Student: The target is a GCN5-related N-acetyltransferase from Ferrimonas balearica.

Its sequence is: MKQPTTEHAGLRRATKSDLPALLALEQACFGHHSYPDFFFRQALDCWGDQLWLAEQNGEVLGYLLMAPGQQQEGWILALAVAEAARGRGLARSLLNQALSEAKRYACLKLTVDPANTAALALYQSLGFDTVDQEPDYFGPGQARLVLAWTP

The starting minibinder is: MFKFEKKDLKYVDDLFEIFKEVLKSNPSYKDLSDEFLFKLFKRQFYIIKPYYLRYKKGKLSREQLKIAIDALFFLTAGLSQIAS

Tutor: All the structures and binding outcomes we discuss are computed, not measured.

Student: The first design is Phe2Gln + Arg43Tyr. In a binder loop, Phe2 rests on target Gln70. In helix 2, Arg43 forms a salt bridge with target Glu134 and a hydrogen bond to the Tyr137 backbone. What happens?

Tutor: The pair is predicted to weaken binding, so the starting sequence remains the current lead. No reliable pose emerges. Losing the salt bridge is a plausible cause, but either swap could be responsible.

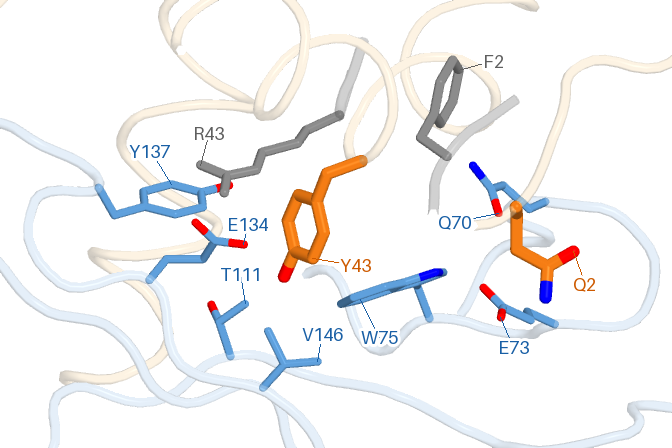
Arg43Tyr and Phe2Gln with target Gln70, Glu134 and Tyr137; old side chains are gray, new ones orange and target residues blue. These views use one predicted model apiece and draw its polar contacts as dashes; the text follows the consensus of the predictions, so the two can differ.

Student: What about Ile47Val? This helix 2 isoleucine sits against target Leu77.

Tutor: The modelled interaction gets weaker, and the swap is dropped. The binder cannot be placed with confidence. Valine is one carbon shorter, so it may not reach Leu77 as well.

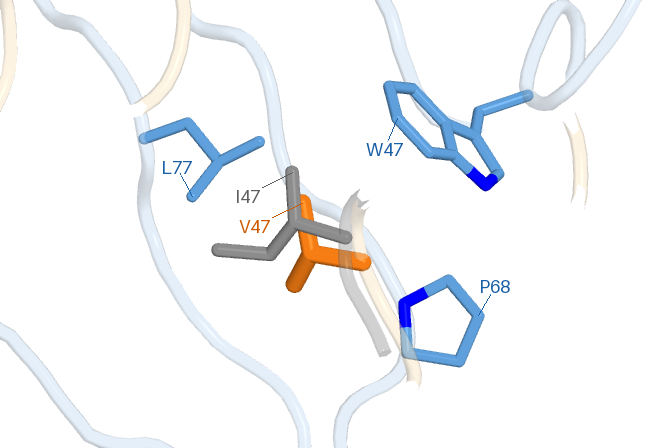
Ile47Val beside target Trp47, Pro68 and Leu77.

Student: Leu79Arg + Ala83Tyr changes the binder's tail loop. Leu79 only grazes the target around Leu77 and Ala78, as Ala83 does at Ala91 and Leu122.

Tutor: This is predicted to stabilize the complex and becomes the current lead. Arg79 forms a salt bridge with target Glu26, hydrogen-bonds to Tyr63 and lies against Phe30 and Tyr35. Binder Tyr83 meets target Arg86. Engaging two nearly idle positions probably explains the gain, though their shares are unknown.

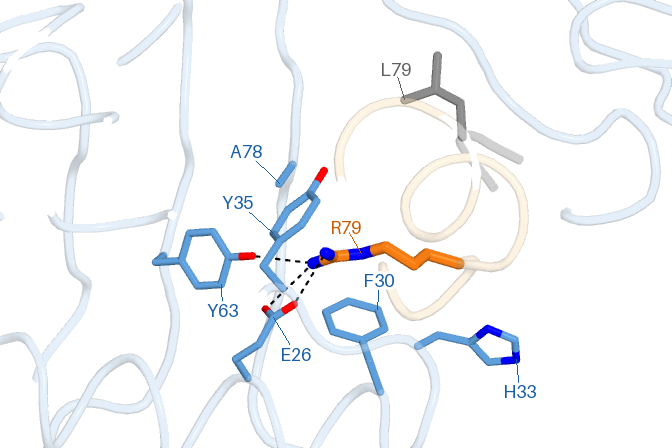
Leu79Arg among target Glu26, Phe30, Tyr35 and Tyr63, with the old binder overlaid on the new pose.

Student: And Gly78Asn, in helix 3, where glycine hardly reaches target Arg144?

Tutor: The modelled interaction gets stronger, so Asn78 joins the current lead. It rests against target His33, while binder Arg43 gains a hydrogen bond to the backbone of target Asp136. The added side chain seems to use surface that glycine leaves uncovered.

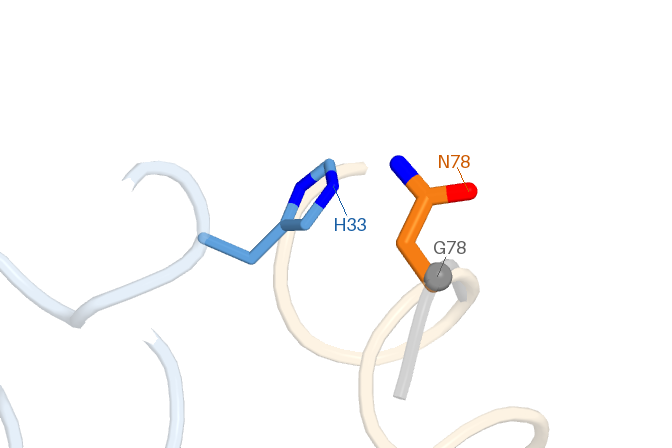
Gly78Asn next to target His33.

Student: Also in helix 3, Ala71 touches target Tyr35. How does Ala71Met fare?

Tutor: It is predicted to destabilize the complex greatly, and alanine stays. Methionine reaches target Pro36 as well as Tyr35, but binder Leu40 and Arg43 lose contacts elsewhere. A long side chain in a tight space may shift the whole binder.

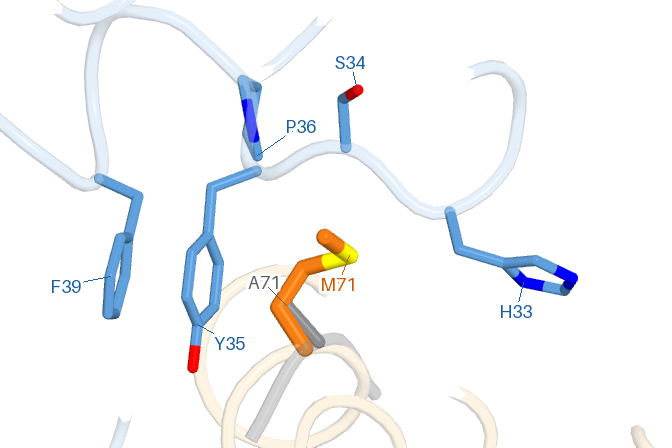
Ala71Met with target Tyr35, Pro36 and Phe39.

Student: Loop residue Tyr29 hydrogen-bonds to the backbone of target Phe138 and lies over Phe138 and Gly139. What does Tyr29Ser do?

Tutor: Predicted binding is about the same, and the current lead keeps tyrosine. Serine makes no lasting target contact. Either the tyrosine contributes little, or new contacts from binder Arg54 and Tyr83 make up for it.

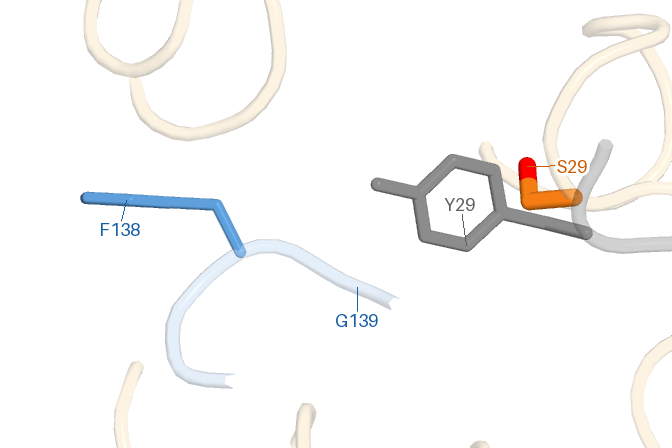
Tyr29Ser near target Phe138 and Gly139.

Student: Ala71Gly removes the methyl group that meets target Tyr35. What follows?

Tutor: A weaker modelled interaction, so Ala71 is retained. Glycine only brushes target Tyr35 and Pro36, and it tends to loosen helices. Taken with methionine, this suggests a space suited to about one methyl group.

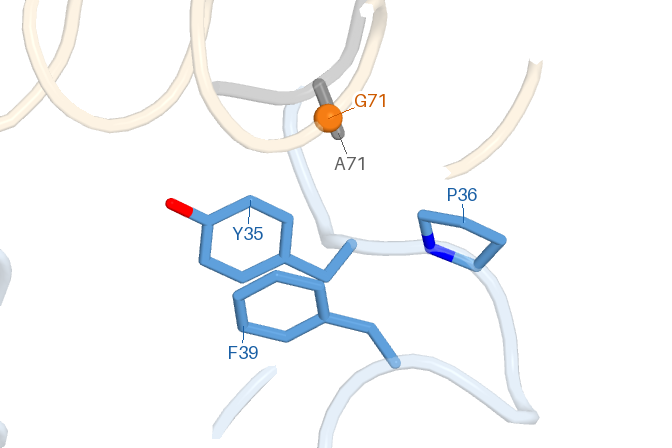
Ala71Gly facing target Tyr35, Pro36 and Phe39.

Student: What about Arg79Tyr, replacing the tail arginine that pairs with target Glu26 and contacts Phe30, Tyr35 and Tyr63?

Tutor: That swap is predicted to weaken binding and is set aside. Tyrosine hydrogen-bonds to target Glu26 and Tyr63 and still meets Phe30, but the salt bridge is gone. Neutral hydrogen bonds apparently cannot replace what arginine offers this acidic, aromatic site.

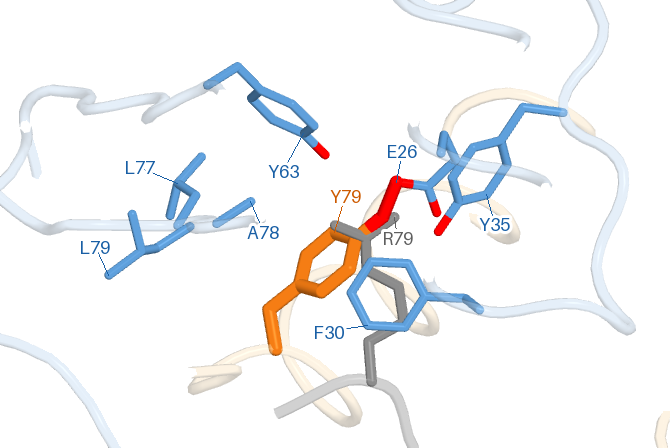
Arg79Tyr amid target Glu26, Phe30, Tyr63 and Ala78.

Student: Next is Arg54Gln + Thr76Gly. In helix 2, Arg54 has a salt bridge to target Asp45 and a hydrogen bond to Gln42. In helix 3, Thr76 hydrogen-bonds to target Tyr35 and touches Phe138.

Tutor: Together they are predicted to destabilize the complex, and neither is kept. Gln54 merely leans on target Gln42 and Cys46, while Gly76 scarcely reaches the target. Lost polar bonds or a more flexible helix could each account for this.

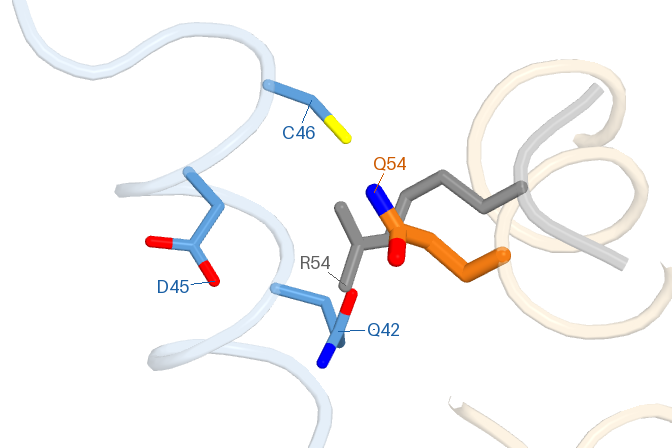
Arg54Gln alongside target Gln42, Asp45 and Cys46.

Student: Tyr51 in helix 2 lies against target Gln42, Cys46 and Trp47. How does Tyr51Pro do?

Tutor: It is predicted to strengthen binding and enters the current lead. Proline only skims target Cys46 and Trp47. Elsewhere, binder Leu60 gains contact with target Phe38, and binder Arg79 with target His33. Proline usually disrupts helices, and the local contacts don't explain the gain; perhaps removing the ring lets the binder settle differently.

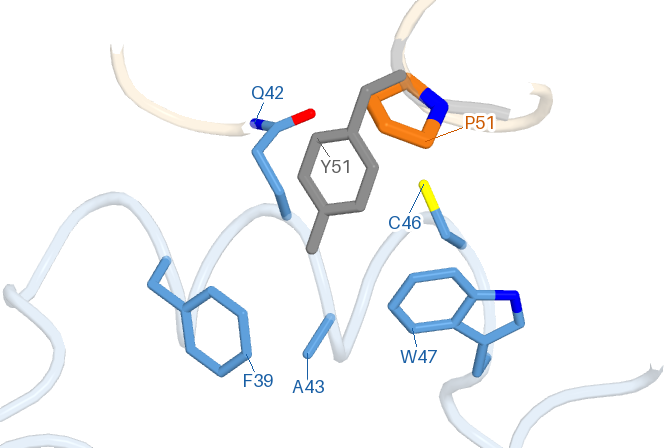
Tyr51Pro with target Gln42, Cys46 and Trp47.

Student: Gln64Glu + Leu75Lys alters helix 3, where Gln64 touches target Phe38 and Leu75 touches target His33 and Tyr35.

Tutor: The modelled interaction gets stronger, and both swaps carry forward. Glu64 still meets Phe38. Lys75 lies along target His33, Ser34 and Tyr35 and hydrogen-bonds to the His32 backbone. Lysine may suit this loop by combining a greasy stem with a polar tip, though its effect is not isolated.

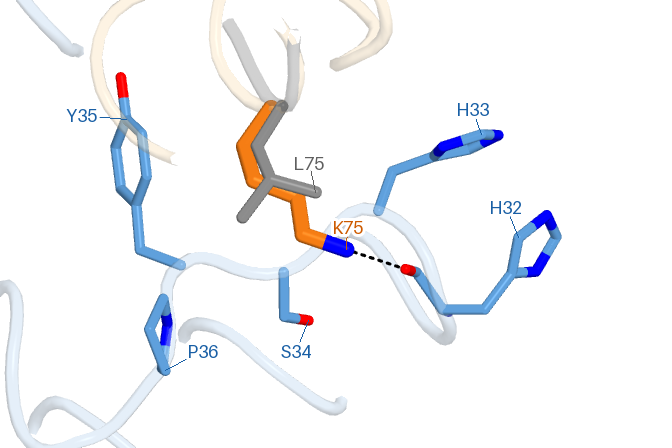
Leu75Lys along the target loop from His32 to Pro36.

Student: What about Arg43His? The binder's arginine rests on target Glu134 and Tyr137, with a salt bridge to the glutamate.

Tutor: There is essentially no change in predicted binding, so the current lead stands. Histidine touches both residues without the salt bridge. That charge pair therefore looks dispensable here, which casts doubt on it as the explanation for Phe2Gln + Arg43Tyr.

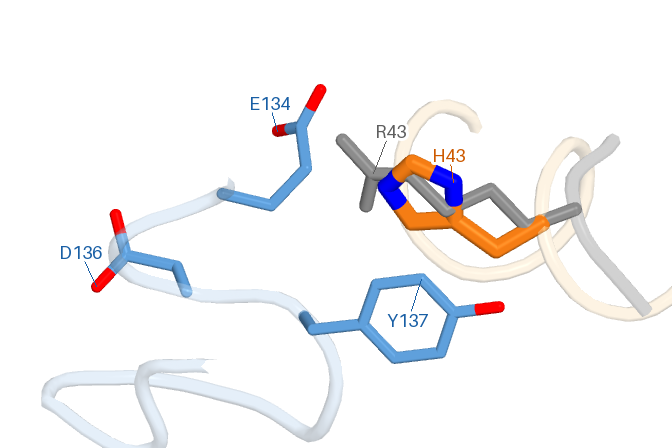
Arg43His near target Glu134, Asp136 and Tyr137.

Student: Binder Ala71 now contacts target Tyr35 and Phe39. What happens with Ala71Phe?

Tutor: The modelled interaction gets far weaker, and alanine remains. There is no trustworthy pose to inspect, but the ring probably overfills the space, in line with the methionine result.

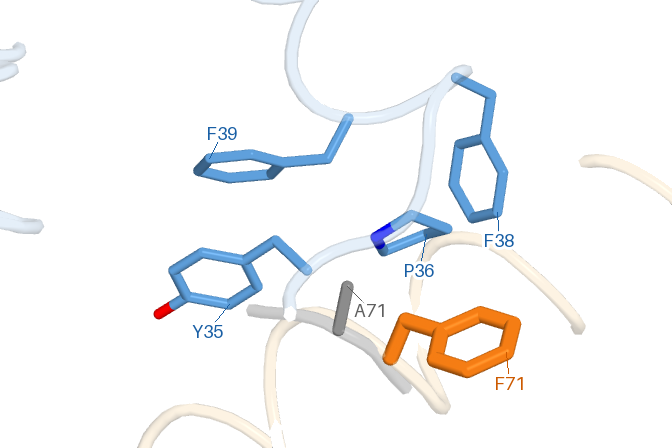
Ala71Phe with target Tyr35, Pro36, Phe38 and Phe39.

Student: Consider Phe36Tyr + Lys75Tyr. Phe36 in helix 2 covers target Asp136, Gly139 and Pro140, while Lys75 follows the target loop from His32 to Tyr35.

Tutor: This design is predicted to weaken binding and is not adopted. Tyr36 adds a hydrogen bond to target Asp136. Tyr75 reaches target Pro36 but gives up the bond to the His32 backbone. That loss may outweigh the additions, although either swap could be at fault.

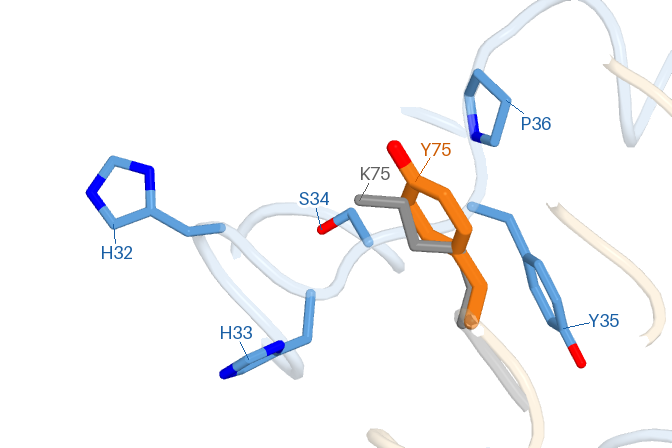
Lys75Tyr beside target His32, His33, Ser34, Tyr35 and Pro36.

Student: And Phe73Met, where the helix 3 ring meets target Phe138?

Tutor: It is predicted to destabilize the complex, so Phe73 stays. Methionine still touches Phe138, but a flexible chain may match that aromatic surface less well than another ring does.

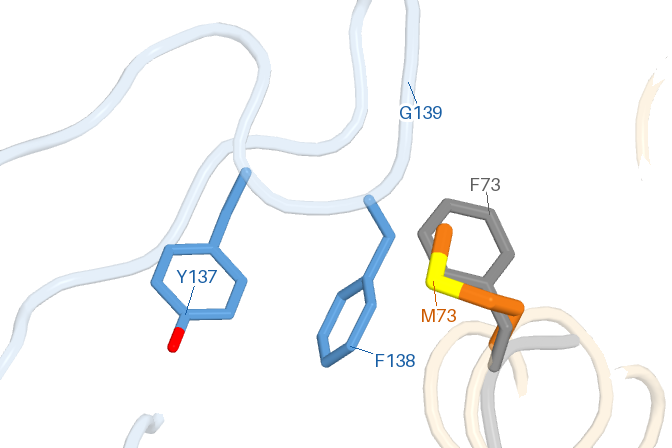
Phe73Met by target Tyr137, Phe138 and Gly139.

Student: How about Leu72Tyr + Arg79Lys? Leu72 in helix 3 sits against target Phe39 and Trp47. Binder Arg79 pairs with target Glu26 and now hydrogen-bonds to both Tyr35 and Tyr63.

Tutor: The pair is predicted to weaken binding sharply, leaving the current lead unchanged. Lys79 keeps the salt bridge but trades both tyrosine hydrogen bonds for one to the target's His33 backbone. Tyr72 keeps leucine's partners and adds target Leu77. Charge alone may be insufficient at binder position 79, or tyrosine may crowd the hydrophobic patch.

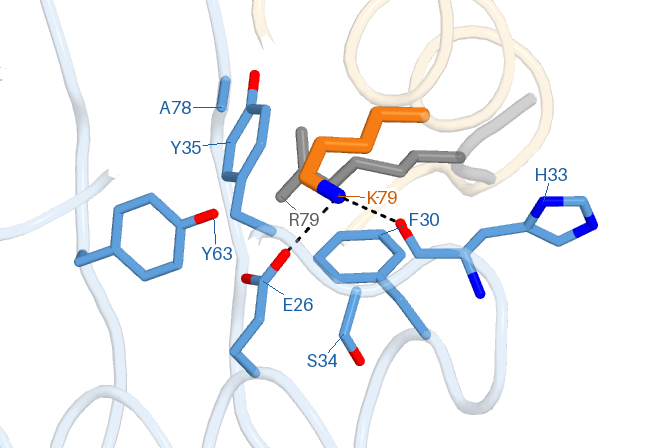
Arg79Lys among target Glu26, His33, Tyr35 and Tyr63.

Student: Tyr29Gln + Ser80Trp changes two binder loops. Tyr29 contacts target Phe138 and Gly139, and Ser80 just brushes target Cys29 and Phe30.

Tutor: The modelled interaction gets weaker, and both are discarded. Gln29 makes little contact. Trp80 lands on target Asp113, Ala115 and Asn116, while binder Gln81 loses its hold on target Thr111 and Val112. Since serine is tolerated at binder position 29, tryptophan displacing the tail is a reasonable but unproven explanation.

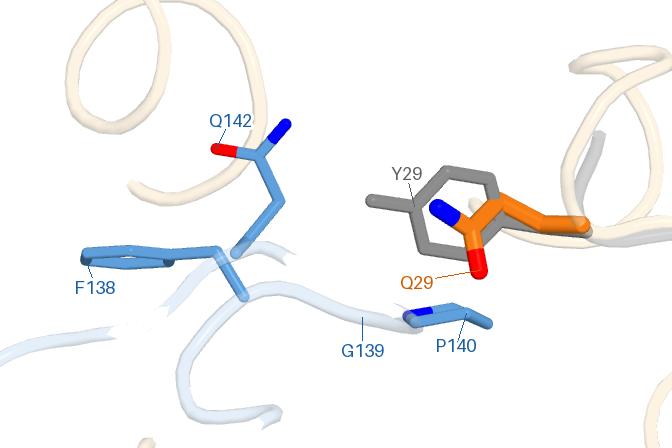
Tyr29Gln near target Phe138, Gly139 and Pro140.

Student: What of Leu40Tyr + Lys75Trp? Leu40 in helix 2 touches target Gly139, and binder Lys75 bonds to the target's His32 backbone.

Tutor: They are predicted to destabilize the complex severely, so neither carries forward. Tyr40 still meets Gly139, but nearby binder Leu32 and Phe36 lose contacts. Trp75 rests on target Tyr35 and Pro36 without the backbone bond. Extra bulk at either site could be prying the surfaces apart.

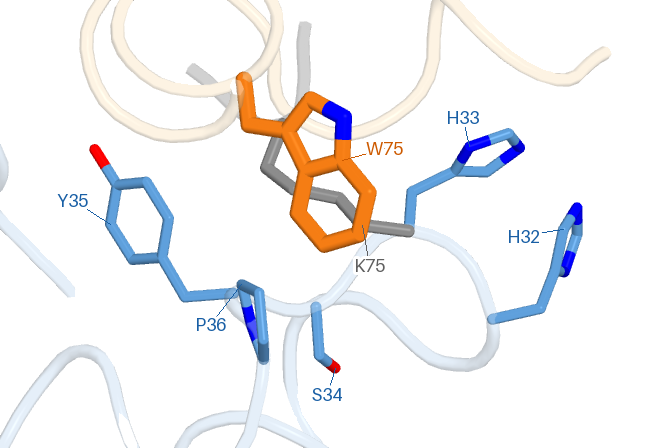
Lys75Trp with the target loop spanning His32 to Pro36.

Student: Ala77 in helix 3 touches target Phe138, and its backbone hydrogen-bonds to target Arg144. What does Ala77Glu do?

Tutor: It is predicted to weaken binding, and alanine is kept. Glutamate preserves both contacts but forms no salt bridge with Arg144. Binder Lys75 and Arg79 each lose a hydrogen bond, so accommodating the larger, charged side chain may disturb its neighbors.

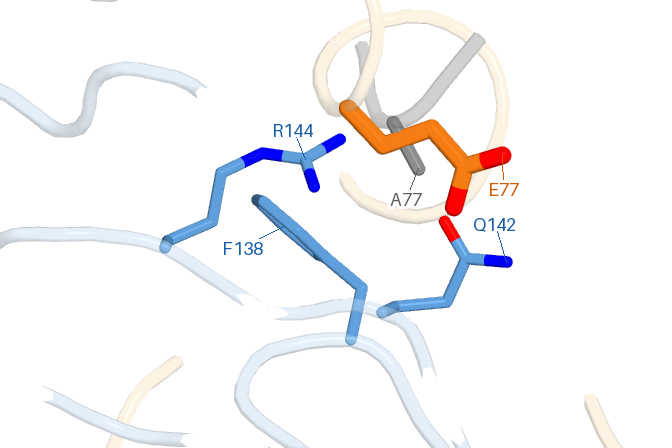
Ala77Glu beside target Phe138, Gln142 and Arg144.

Student: Which design comes out best overall?

Tutor: The one carrying Tyr51Pro + Gln64Glu + Leu75Lys + Gly78Asn + Leu79Arg + Ala83Tyr. Its predicted binding is far stronger than that of the start, and its interface is modelled with confidence.

Its sequence is: MFKFEKKDLKYVDDLFEIFKEVLKSNPSYKDLSDEFLFKLFKRQFYIIKPPYLRYKKGKLSREELKIAIDALFFKTANRSQIYS

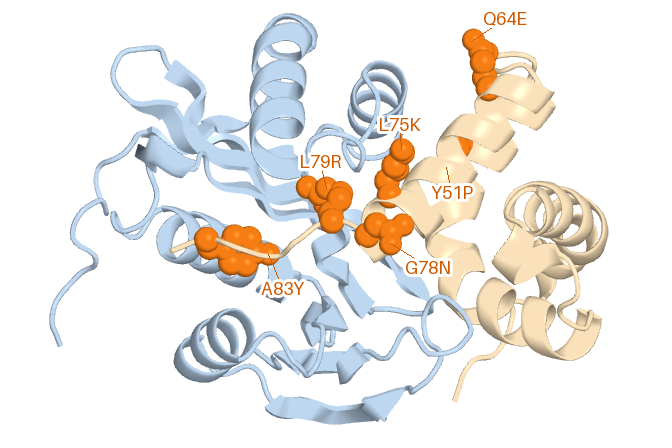
The whole final complex, with the target pale blue, the binder pale orange and side chains that differ from the start as orange spheres.

Student: So what does this target want from a binder?

Tutor: The predictions favor a binder whose helix 3 and tail combine close packing with polar bonds. Arginine is preferred at binder position 79, where it reaches both target Glu26 and the surrounding aromatic rings. Binder Asn78 suits target His33. Binder Glu64, Lys75 and Tyr83 are also favored, though each is supported only as half of a pair.

For hydrophobic contacts, size appears to matter. The predictions favor binder Ala71 against target Tyr35 and Phe39, binder Phe73 against target Phe138, and binder Ile47 against target Leu77, along with a small residue at binder position 77. Paired swaps give more tentative support for keeping the binder's Arg54, Leu72 and Thr76. Some well-connected binder residues seem less important: position 29 tolerates serine, 43 tolerates histidine, and 51 does better with proline than tyrosine.

In the binder, the predictions argue most clearly against bulk at position 71. They also disfavor glycine there, valine at 47, methionine at 73, glutamate at 77, tyrosine at 79 and, less certainly, large aromatic side chains at 75.